# Shaping a minibinder against a leucine-rich repeat protein

The target is a leucine-rich repeat domain-containing protein, possibly represented here by just one domain. Its binding site runs across a row of strands and their adjoining loops, mixing charged side chains with exposed aromatic rings.

Target sequence: MLAACSNDDKDEAPPVPDGMVMTTAAPVGEEIQFLFAKDDEPLVKGATEVRREWEHMSLRTYRVVTQTITITGRVTHLECYGIKLTRLDVRGNKHLKTLRCGYNLLTSLNVNGCVQLEYLDCSANQLTLLNASACTRLKAVTCFKNRLTYESVKLPKVGNGTLMFKNTKEGDTQKLTPTQVTELKKKGWKVEQWRWNNEDYPGE

The starting binder has 76 residues and includes four strands and a C-terminal helix.

Starting binder sequence: MKKYGEVIAELEIKLPNGSKISVRIYRDEENPNGYYVVAYLRFPFGGGALAKYAKSLEEAIEKLAEMIKKLLEFVA

The predicted pose of the binder on its target:
Amino acid sequence: MLAACSNDDKDEAPPVPDGMVMTTAAPVGEEIQFLFAKDDEPLVKGATEVRREWEHMSLRTYRVVTQTITITGRVTHLECYGIKLTRLDVRGNKHLKTLRCGYNLLTSLNVNGCVQLEYLDCSANQLTLLNASACTRLKAVTCFKNRLTYESVKLPKVGNGTLMFKNTKEGDTQKLTPTQVTELKKKGWKVEQWRWNNEDYPGE
Amino acid sequence: MKKYGEVIAELEIKLPNGSKISVRIYRDEENPNGYYVVAYLRFPFGGGALAKYAKSLEEAIEKLAEMIKKLLEFVA
Repeated sequence: MLAACSNDDKDEAPPVPDGMVMTTAAPVGEEIQFLFAKDDEPLVKGATEVRREWEHMSLRTYRVVTQTITITGRVTHLECYGIKLTRLDVRGNKHLKTLRCGYNLLTSLNVNGCVQLEYLDCSANQLTLLNASACTRLKAVTCFKNRLTYESVKLPKVGNGTLMFKNTKEGDTQKLTPTQVTELKKKGWKVEQWRWNNEDYPGE
Repeated sequence: MKKYGEVIAELEIKLPNGSKISVRIYRDEENPNGYYVVAYLRFPFGGGALAKYAKSLEEAIEKLAEMIKKLLEFVA
């Protein structure tokens, strides 16, 4: 069966129907990890599964076969931490509730197709744009250590959300003005800072 | 498809800011000299995991130390 997408549509390449696609700079043969929910049913193409941990969450190790990797099937939780991702498109997955894609090489991220998304960690990338404006079920967004501004982070109005926009460690130059923090609070976002310890943040 | 085998070691490192690194070492049931080392980092609303294979317990301990250093670099 062919998984067809309409290309008439929009911003960038259309989302993979019922799926997610990524590009990694990890060389062919390198082992990488994904973490899924225990009852998720991922089907991964472009990498071969070589090991898995089976408990409440399913950590799976894959050997890279091609640098474009697709994940289809029912996936509600995806962690793809530190696997040198240069591109990630999860918009085709209507079931995704948690995405943790920190410590990668992403320059933009659009999660608007993920209408069930509750938790997003995209920290420590190179993002100049984060678009989650349709994800009204979001409870937390962690996006520190990127190149984001107030204008380039598109967040929906929510009932009670937490936004971790900056880390006070060296190298995190992201900033919000007091007025911008107030505007985010009006949209339901409590703005918090990530801290390593008291030495890195001498007062709160 | 291989599964992680018997857990032979677990530890948890609690960091000053409330985050933690959890580690498990599993025996490879198909290779008695083999071990899987899994390290998880959790911090408020985020985190990640790393896994490595080792061909001896000594190598597993060395890889554990390297993995912990890598996770600390992320949060430092």

All structures and binding effects here come from computation rather than measurement, so they may be mistaken. Mutations always refer to the binder, and each candidate is built on and compared with the template, the best design so far.

## The binder's sheet and its loop

The first candidate, p.Tyr53Phe on strand 4, is predicted to be tolerated. Binder Tyr53 only grazes target Arg51, and phenylalanine finds no lasting partner, so the hydroxyl seems to contribute little. The starting design remains the template.

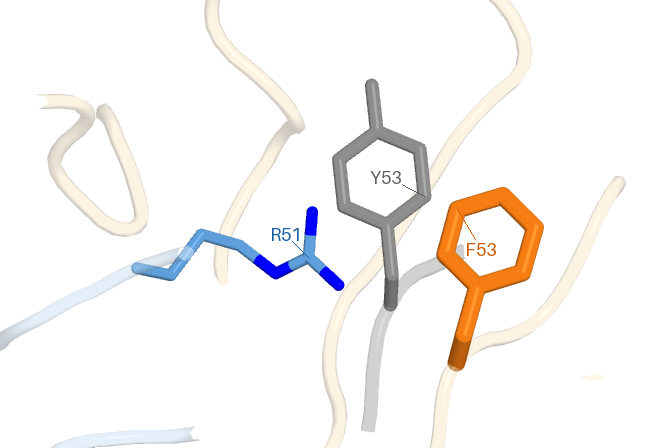
Binder p.Tyr53Phe beside target Arg51, with the old side chain gray, the new one orange and target residues blue. The close-ups each come from a single predicted structure, whose polar contacts are dashed; only those that persist from model to model count as bonds in the text.

Combining p.Tyr40Leu, p.Leu41Tyr and p.Arg42Lys on strand 3 with p.Glu73Leu on the helix is predicted to be severely damaging. In the template, binder Tyr40 rests against target Leu35 and hydrogen-bonds to Glu53, while binder Arg42 forms a salt bridge with target Glu79. Binder Leu41 and Glu73 are marginal contacts. Disrupting the polar pairings may be responsible, but the candidate cannot be placed reliably and no single mutation can be blamed. It is dropped.

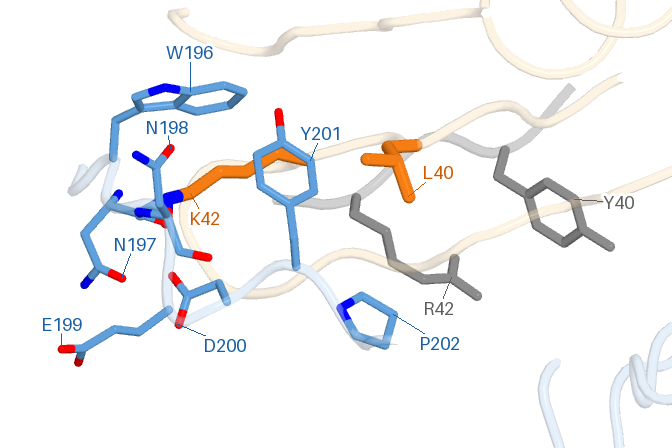
Binder p.Arg42Lys and p.Tyr40Leu, shown with target residues Trp196 through Pro202.

In the loop between strands 3 and 4, p.Phe45Met is predicted to be neutral. Methionine keeps the backbone hydrogen bond to target Thr142 and the contacts with Ala140 and Thr162, trading Tyr119 for Met164. An aromatic ring appears unnecessary here, and the template stands.

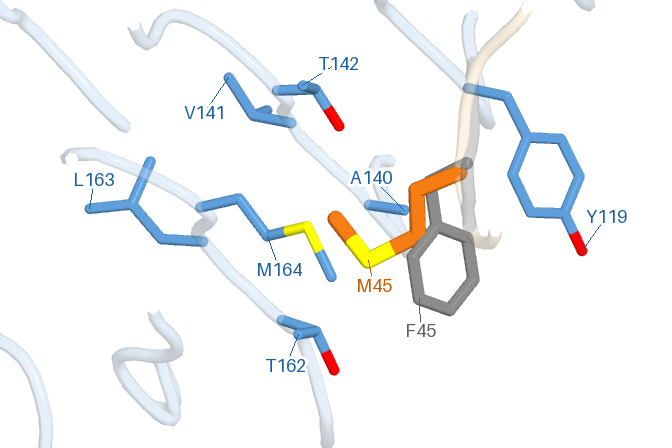
Binder p.Phe45Met among target Tyr119, Ala140, Thr142, Thr162 and Met164.

## The helix and the central target loops

The helix mutation p.Glu73Asp is predicted to be advantageous. Glutamate hardly reaches target Lys145, whereas aspartate hydrogen-bonds to target Tyr103 and, through its backbone, to Lys145. Binder Ala49 also meets target Leu59. Shorter by one methylene, aspartate plausibly holds its carboxylate nearer the tyrosine, with less flexibility to lose. This candidate becomes the template.

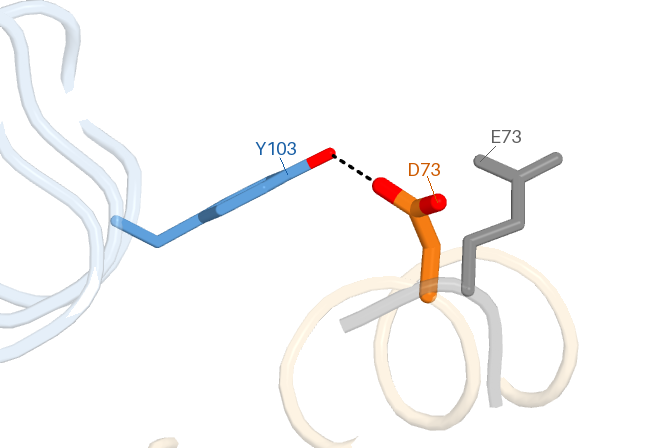
Binder p.Glu73Asp next to target Tyr103.

One residue along, p.Phe74Tyr is predicted to be advantageous and is carried forward. The ring stays nestled among target Tyr81, Gly102, Tyr103, Ser123 and Ala124, and the backbone still bonds to Lys145. The added hydroxyl reaches target Asp121, probably supplying a hydrogen bond at no cost to packing. Binder Lys70 also settles against target Tyr81.

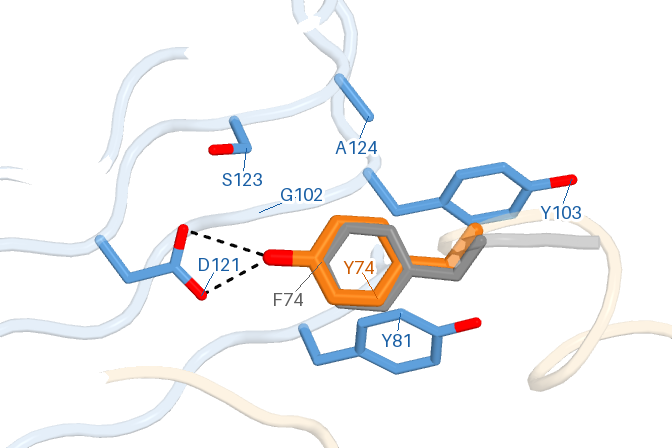
Binder p.Phe74Tyr with target Tyr81, Gly102, Tyr103, Asp121, Ser123 and Ala124.

Pairing p.Gly47Trp on strand 4 with p.Tyr74Gly is predicted to be highly damaging. Both original residues hydrogen-bond to target Asp121, the glycine through its backbone. Tryptophan may crowd this close approach while loss of the tyrosine ring empties its pocket, but without a dependable model of the complex, neither explanation can be confirmed. The template is unchanged.

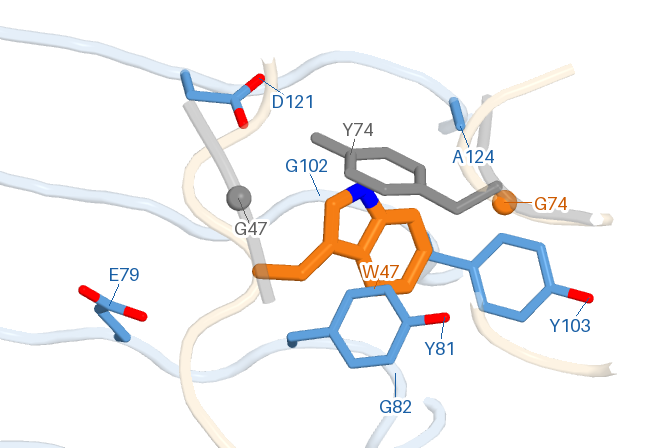
Binder p.Tyr74Gly and p.Gly47Trp laid onto the template's pose, near target Glu79, Tyr81, Tyr103 and Asp121.

## The chain ends and the sheet

The next candidate joins N-terminal p.Met1Leu and p.Lys2Asp with p.Ala49Ser and p.Ala51Thr on strand 4, and is predicted to be strongly damaging. The serine gains hydrogen bonding to target Glu79, and the threonine keeps the backbone bond to target Gln33. Elsewhere, binder Tyr40 loses target Leu35 and binder Pro44 loses target Trp194. These mixed changes do not explain so large a setback, and they show that new hydrogen bonds need not improve a design. The mutations are discarded.

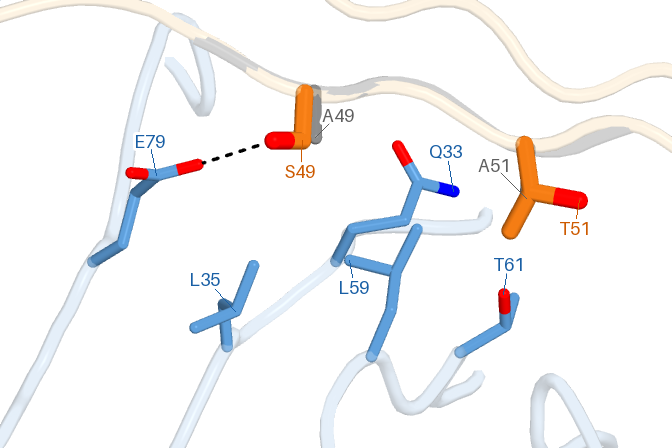
Binder p.Ala49Ser and p.Ala51Thr facing target Gln33, Leu35, Leu59, Thr61 and Glu79.

At the C terminus, p.Ala76Leu is predicted to be tolerated. Alanine's backbone hydrogen bond to target Lys145 gives way to leucine contacts with target Lys169 and Trp196. The exchange looks roughly even, and alanine stays in the template.

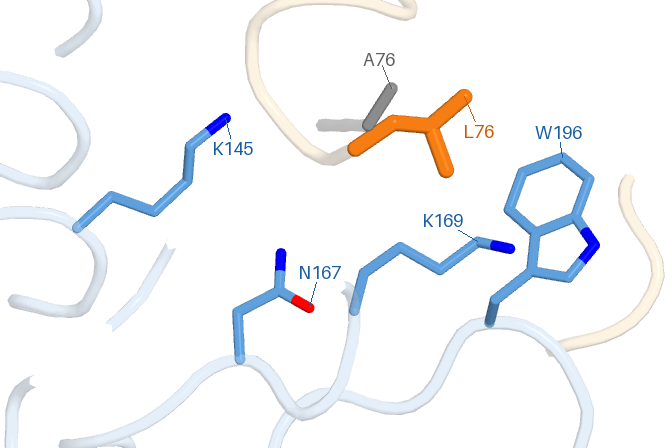
Binder p.Ala76Leu near target Lys145, Asn167, Lys169 and Trp196.

Together, p.Tyr36Asn on strand 3 and p.Phe45Gly in the following loop are predicted to be advantageous. Asparagine hydrogen-bonds to target Arg51, which tyrosine simply leans against. Glycine gives up the ring's packing but retains the backbone bond to target Thr142. Binder Lys2 and Tyr4 also gain backbone pairing with target Arg52. A better fit along that strand may account for the benefit, though neither mutation is isolated. Both enter the template.

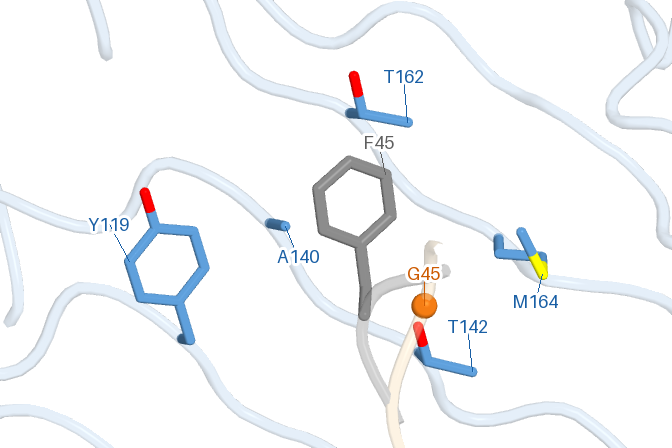
Binder p.Phe45Gly with target Tyr119, Ala140, Thr142, Thr162 and Met164.

## The helix end and the target's aromatic residues

On the helix, p.Lys70His is predicted to make little difference. Lysine's backbone bonds to target Tyr81 and its side chain to the backbone of target Gly82. Histidine instead uses its ring to touch and hydrogen-bond to target Tyr81, while staying against Tyr103. The arrangements seem equivalent, and the template keeps lysine.

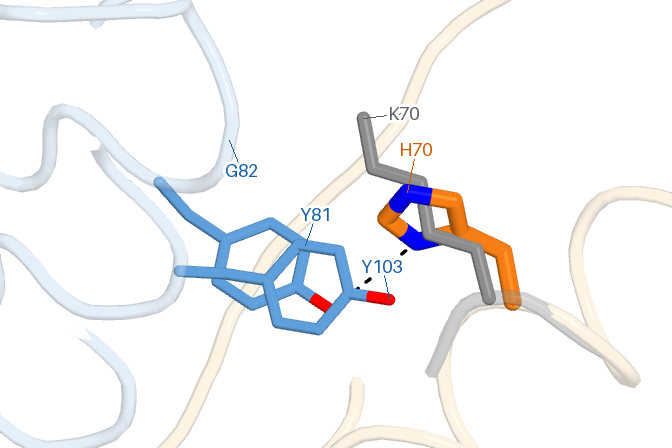
Binder p.Lys70His beside target Tyr81, Gly82 and Tyr103.

For p.Asp73Pro, the predicted effect is severely damaging. In this template, aspartate hydrogen-bonds to target Tyr103 and Lys145 and forms a salt bridge with Lys169. Proline merely brushes that last residue, and binder Leu15 and Pro16 lose target Trp196. Lacking both a carboxylate and a backbone amide hydrogen, proline probably distorts the helix end as well as removing its polar contacts. Aspartate is retained.

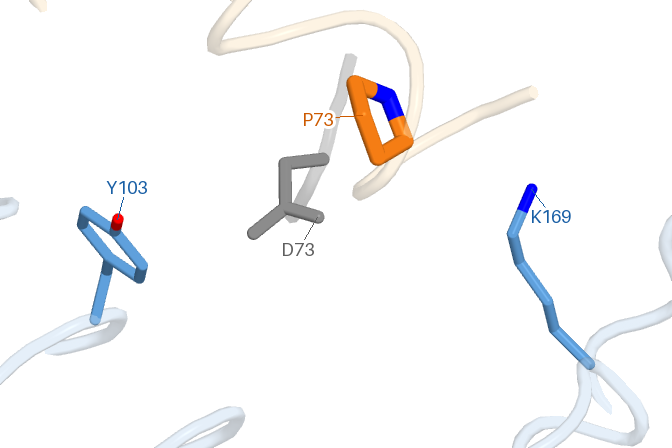
Binder p.Asp73Pro with target Tyr103 and Lys169.

A candidate carrying p.Ser19Ala on strand 2, p.Lys70His and p.Val75Leu on the helix, and terminal p.Ala76Gln is predicted to be advantageous. Alanine sits more firmly against target Trp194 than serine does, and histidine bonds to target Tyr81 through both backbone and side chain. Leucine spans target Trp194 and Trp196, where valine's side chain covers only Trp196, and adds a backbone bond to target Asn167. Glutamine preserves contact with target Trp196. Fuller coverage of the tryptophans is a plausible cause, especially as histidine alone is neutral, but the credit belongs to the set, which defines the new template.

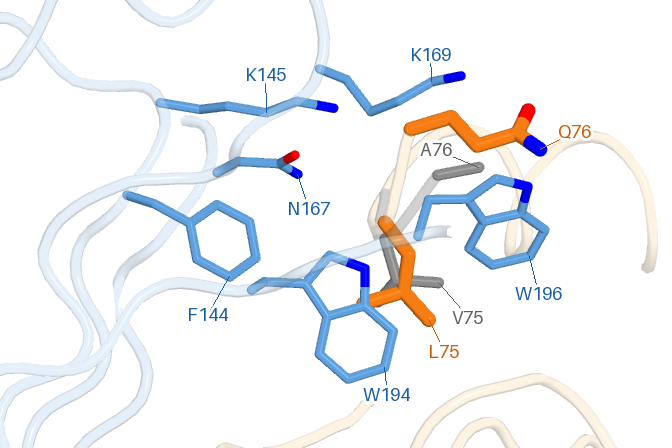
Binder p.Val75Leu and p.Ala76Gln near target Lys145, Asn167, Trp194 and Trp196.

The combination of N-terminal p.Met1Arg, p.Ala51Ser and p.Tyr53Lys on strand 4, and p.Leu72Asn on the helix is predicted to be highly damaging. Arginine loses methionine's contacts with target Glu49 and Arg52, and asparagine loses leucine's contact with target Trp196. Lysine puts a positive charge beside target Arg51, while serine preserves the interactions with target Gln33. Repulsion and lost hydrophobic packing could both contribute. None of these mutations is kept.

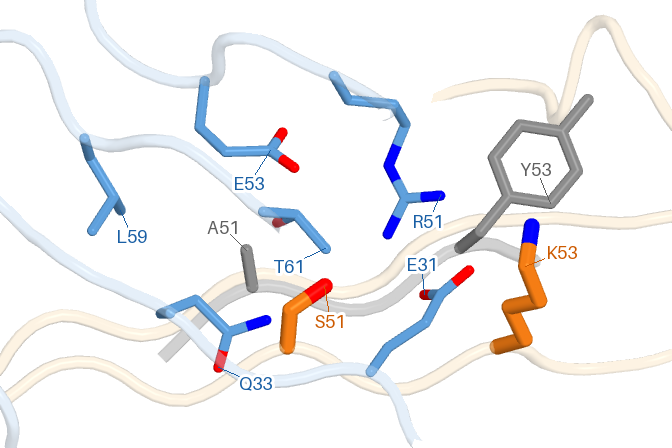
Binder p.Ala51Ser and p.Tyr53Lys opposite target Gln33, Arg51, Glu53 and Leu59.

The single mutation p.Tyr74Arg is predicted to be damaging. Arginine forms a salt bridge with target Asp121, hydrogen-bonds to Ser123 and reaches Phe144, but gives up packing against Gly102 and Tyr103. Binder His70 also loses its side-chain bond to target Tyr81. A ring that fills this pocket apparently matters more than a complementary charge, and tyrosine stays.

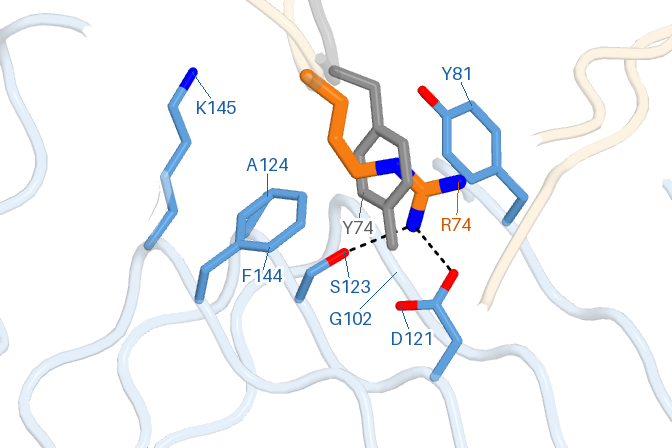
Binder p.Tyr74Arg among target Tyr81, Gly102, Asp121, Ser123 and Phe144.

## The Glu53 patch and the tryptophan pair of the target

With p.Arg24Phe on strand 2 and p.Val38Ala on strand 3, the change is predicted to be tolerated. Phenylalanine stays against target His56 but loses arginine's hydrogen bond to it and the salt bridge to Glu53. Alanine scarcely reaches target Leu59. New contacts may compensate, as binder Tyr26, Tyr40 and Ala49 engage target His56, Met57 and Leu59, respectively. The template does not change.

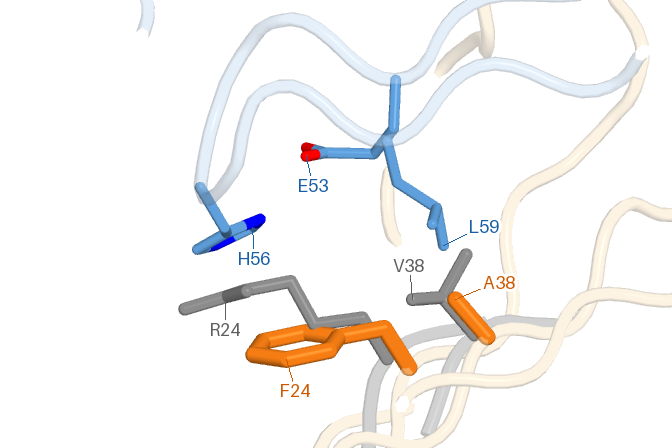
Binder p.Arg24Phe and p.Val38Ala with target Glu53, His56 and Leu59.

Introducing p.Tyr40Thr alongside p.Leu75Phe is predicted to be strongly damaging. Threonine loses tyrosine's contacts with target Leu35, Leu59 and Glu53, and binder Arg24 loses its bonds to target Glu53 and His56. Phenylalanine still touches target Trp194 but loses Trp196 and the backbone bonds to Asn167 and Trp194. One side chain may be too small and the other too bulky, though their effects cannot be separated. The candidate is set aside.

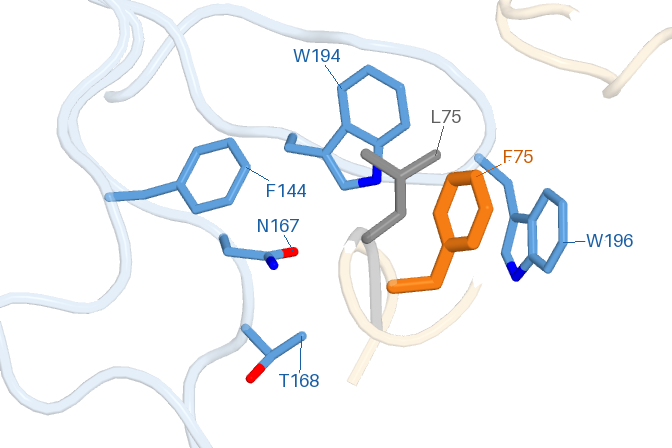
Binder p.Leu75Phe near target Phe144, Asn167, Trp194 and Trp196.

On strand 3, p.Tyr40Phe is predicted to be neutral. The ring still covers target Leu35 and Leu59 but no longer hydrogen-bonds to Glu53, while binder Arg24 gains a salt bridge with target Glu55. This suggests that the hydroxyl is dispensable while the ring remains. The template keeps tyrosine.

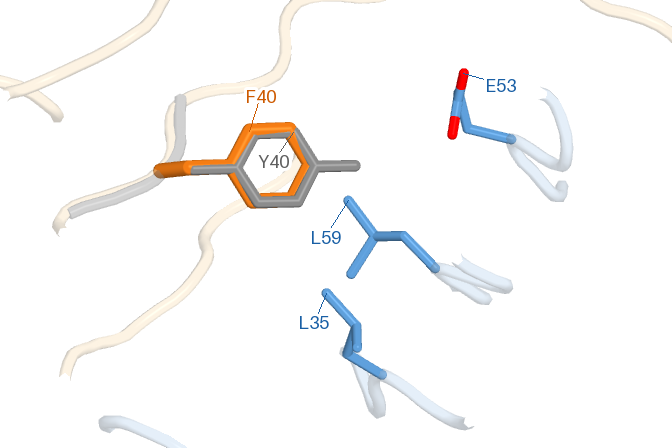
Binder p.Tyr40Phe against target Leu35, Glu53 and Leu59.

At the helix end, p.Leu75Thr is predicted to be damaging. Threonine holds on to target Trp194 but loses Trp196 and the backbone bond to Asn167. Binder His70 also loses its backbone bond to target Tyr81, and binder Asp73 its packing with target Tyr103. A short, polar side chain probably cannot span the tryptophans, loosening the neighboring turn of helix. Leucine is retained.

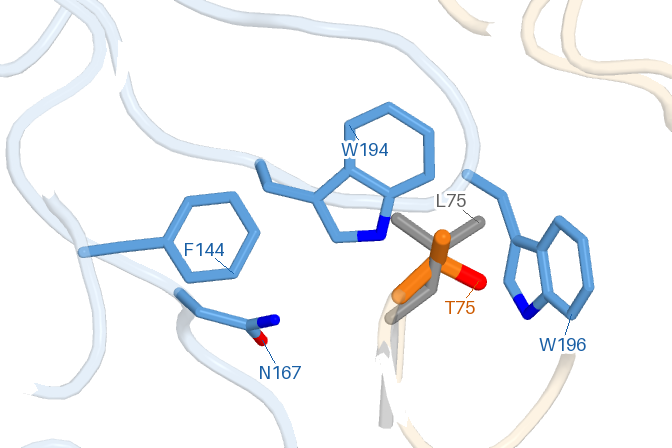
Binder p.Leu75Thr with target Phe144, Asn167, Trp194 and Trp196.

## The whole interface

The best design carries p.Ser19Ala, p.Tyr36Asn, p.Phe45Gly, p.Lys70His, p.Glu73Asp, p.Phe74Tyr, p.Val75Leu and p.Ala76Gln. It is predicted to be a large improvement on the start, with a confidently modelled interface.

Final binder sequence: MKKYGEVIAELEIKLPNGAKISVRIYRDEENPNGYNVVAYLRFPGGGGALAKYAKSLEEAIEKLAEMIKHLLDYLQ

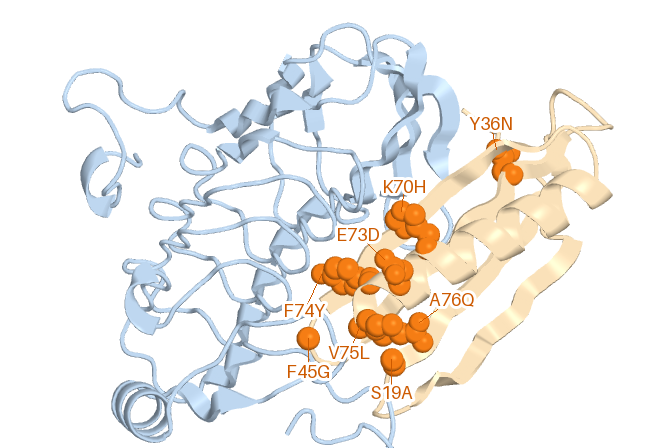
The final complex, with the target pale blue, the binder pale orange and side chains that differ from the start as orange spheres.

The predictions show their clearest preferences at the end of the binder's helix. They favor aspartate at 73 to bond with target Tyr103, and tyrosine at 74 to fill the neighboring pocket and reach target Asp121. At 75 they favor a medium aliphatic side chain such as leucine across target Trp194 and Trp196, a patch also covered by binder Leu15, Pro16, Ala19 and Leu72.

On the binder's sheet, the favored designs keep an aromatic ring at 40 over target Leu35 and Leu59, arginine at 42 beside target Glu79, and glycine at 47 near target Asp121, although these features are only ever removed in combination with other mutations. Binder position 45 accepts very different residues, all keeping the backbone bond to target Thr142. Positions 24, 38, 70 and 76 also allow some variation.

The predictions argue against proline at binder position 73, arginine at 74 and threonine at 75. Less directly, they discourage placing a positive charge beside target Arg51 or giving up hydrophobic cover of the target's tryptophans. Overall, they favor polar contacts that are added while the helix stays packed against the target's aromatic residues.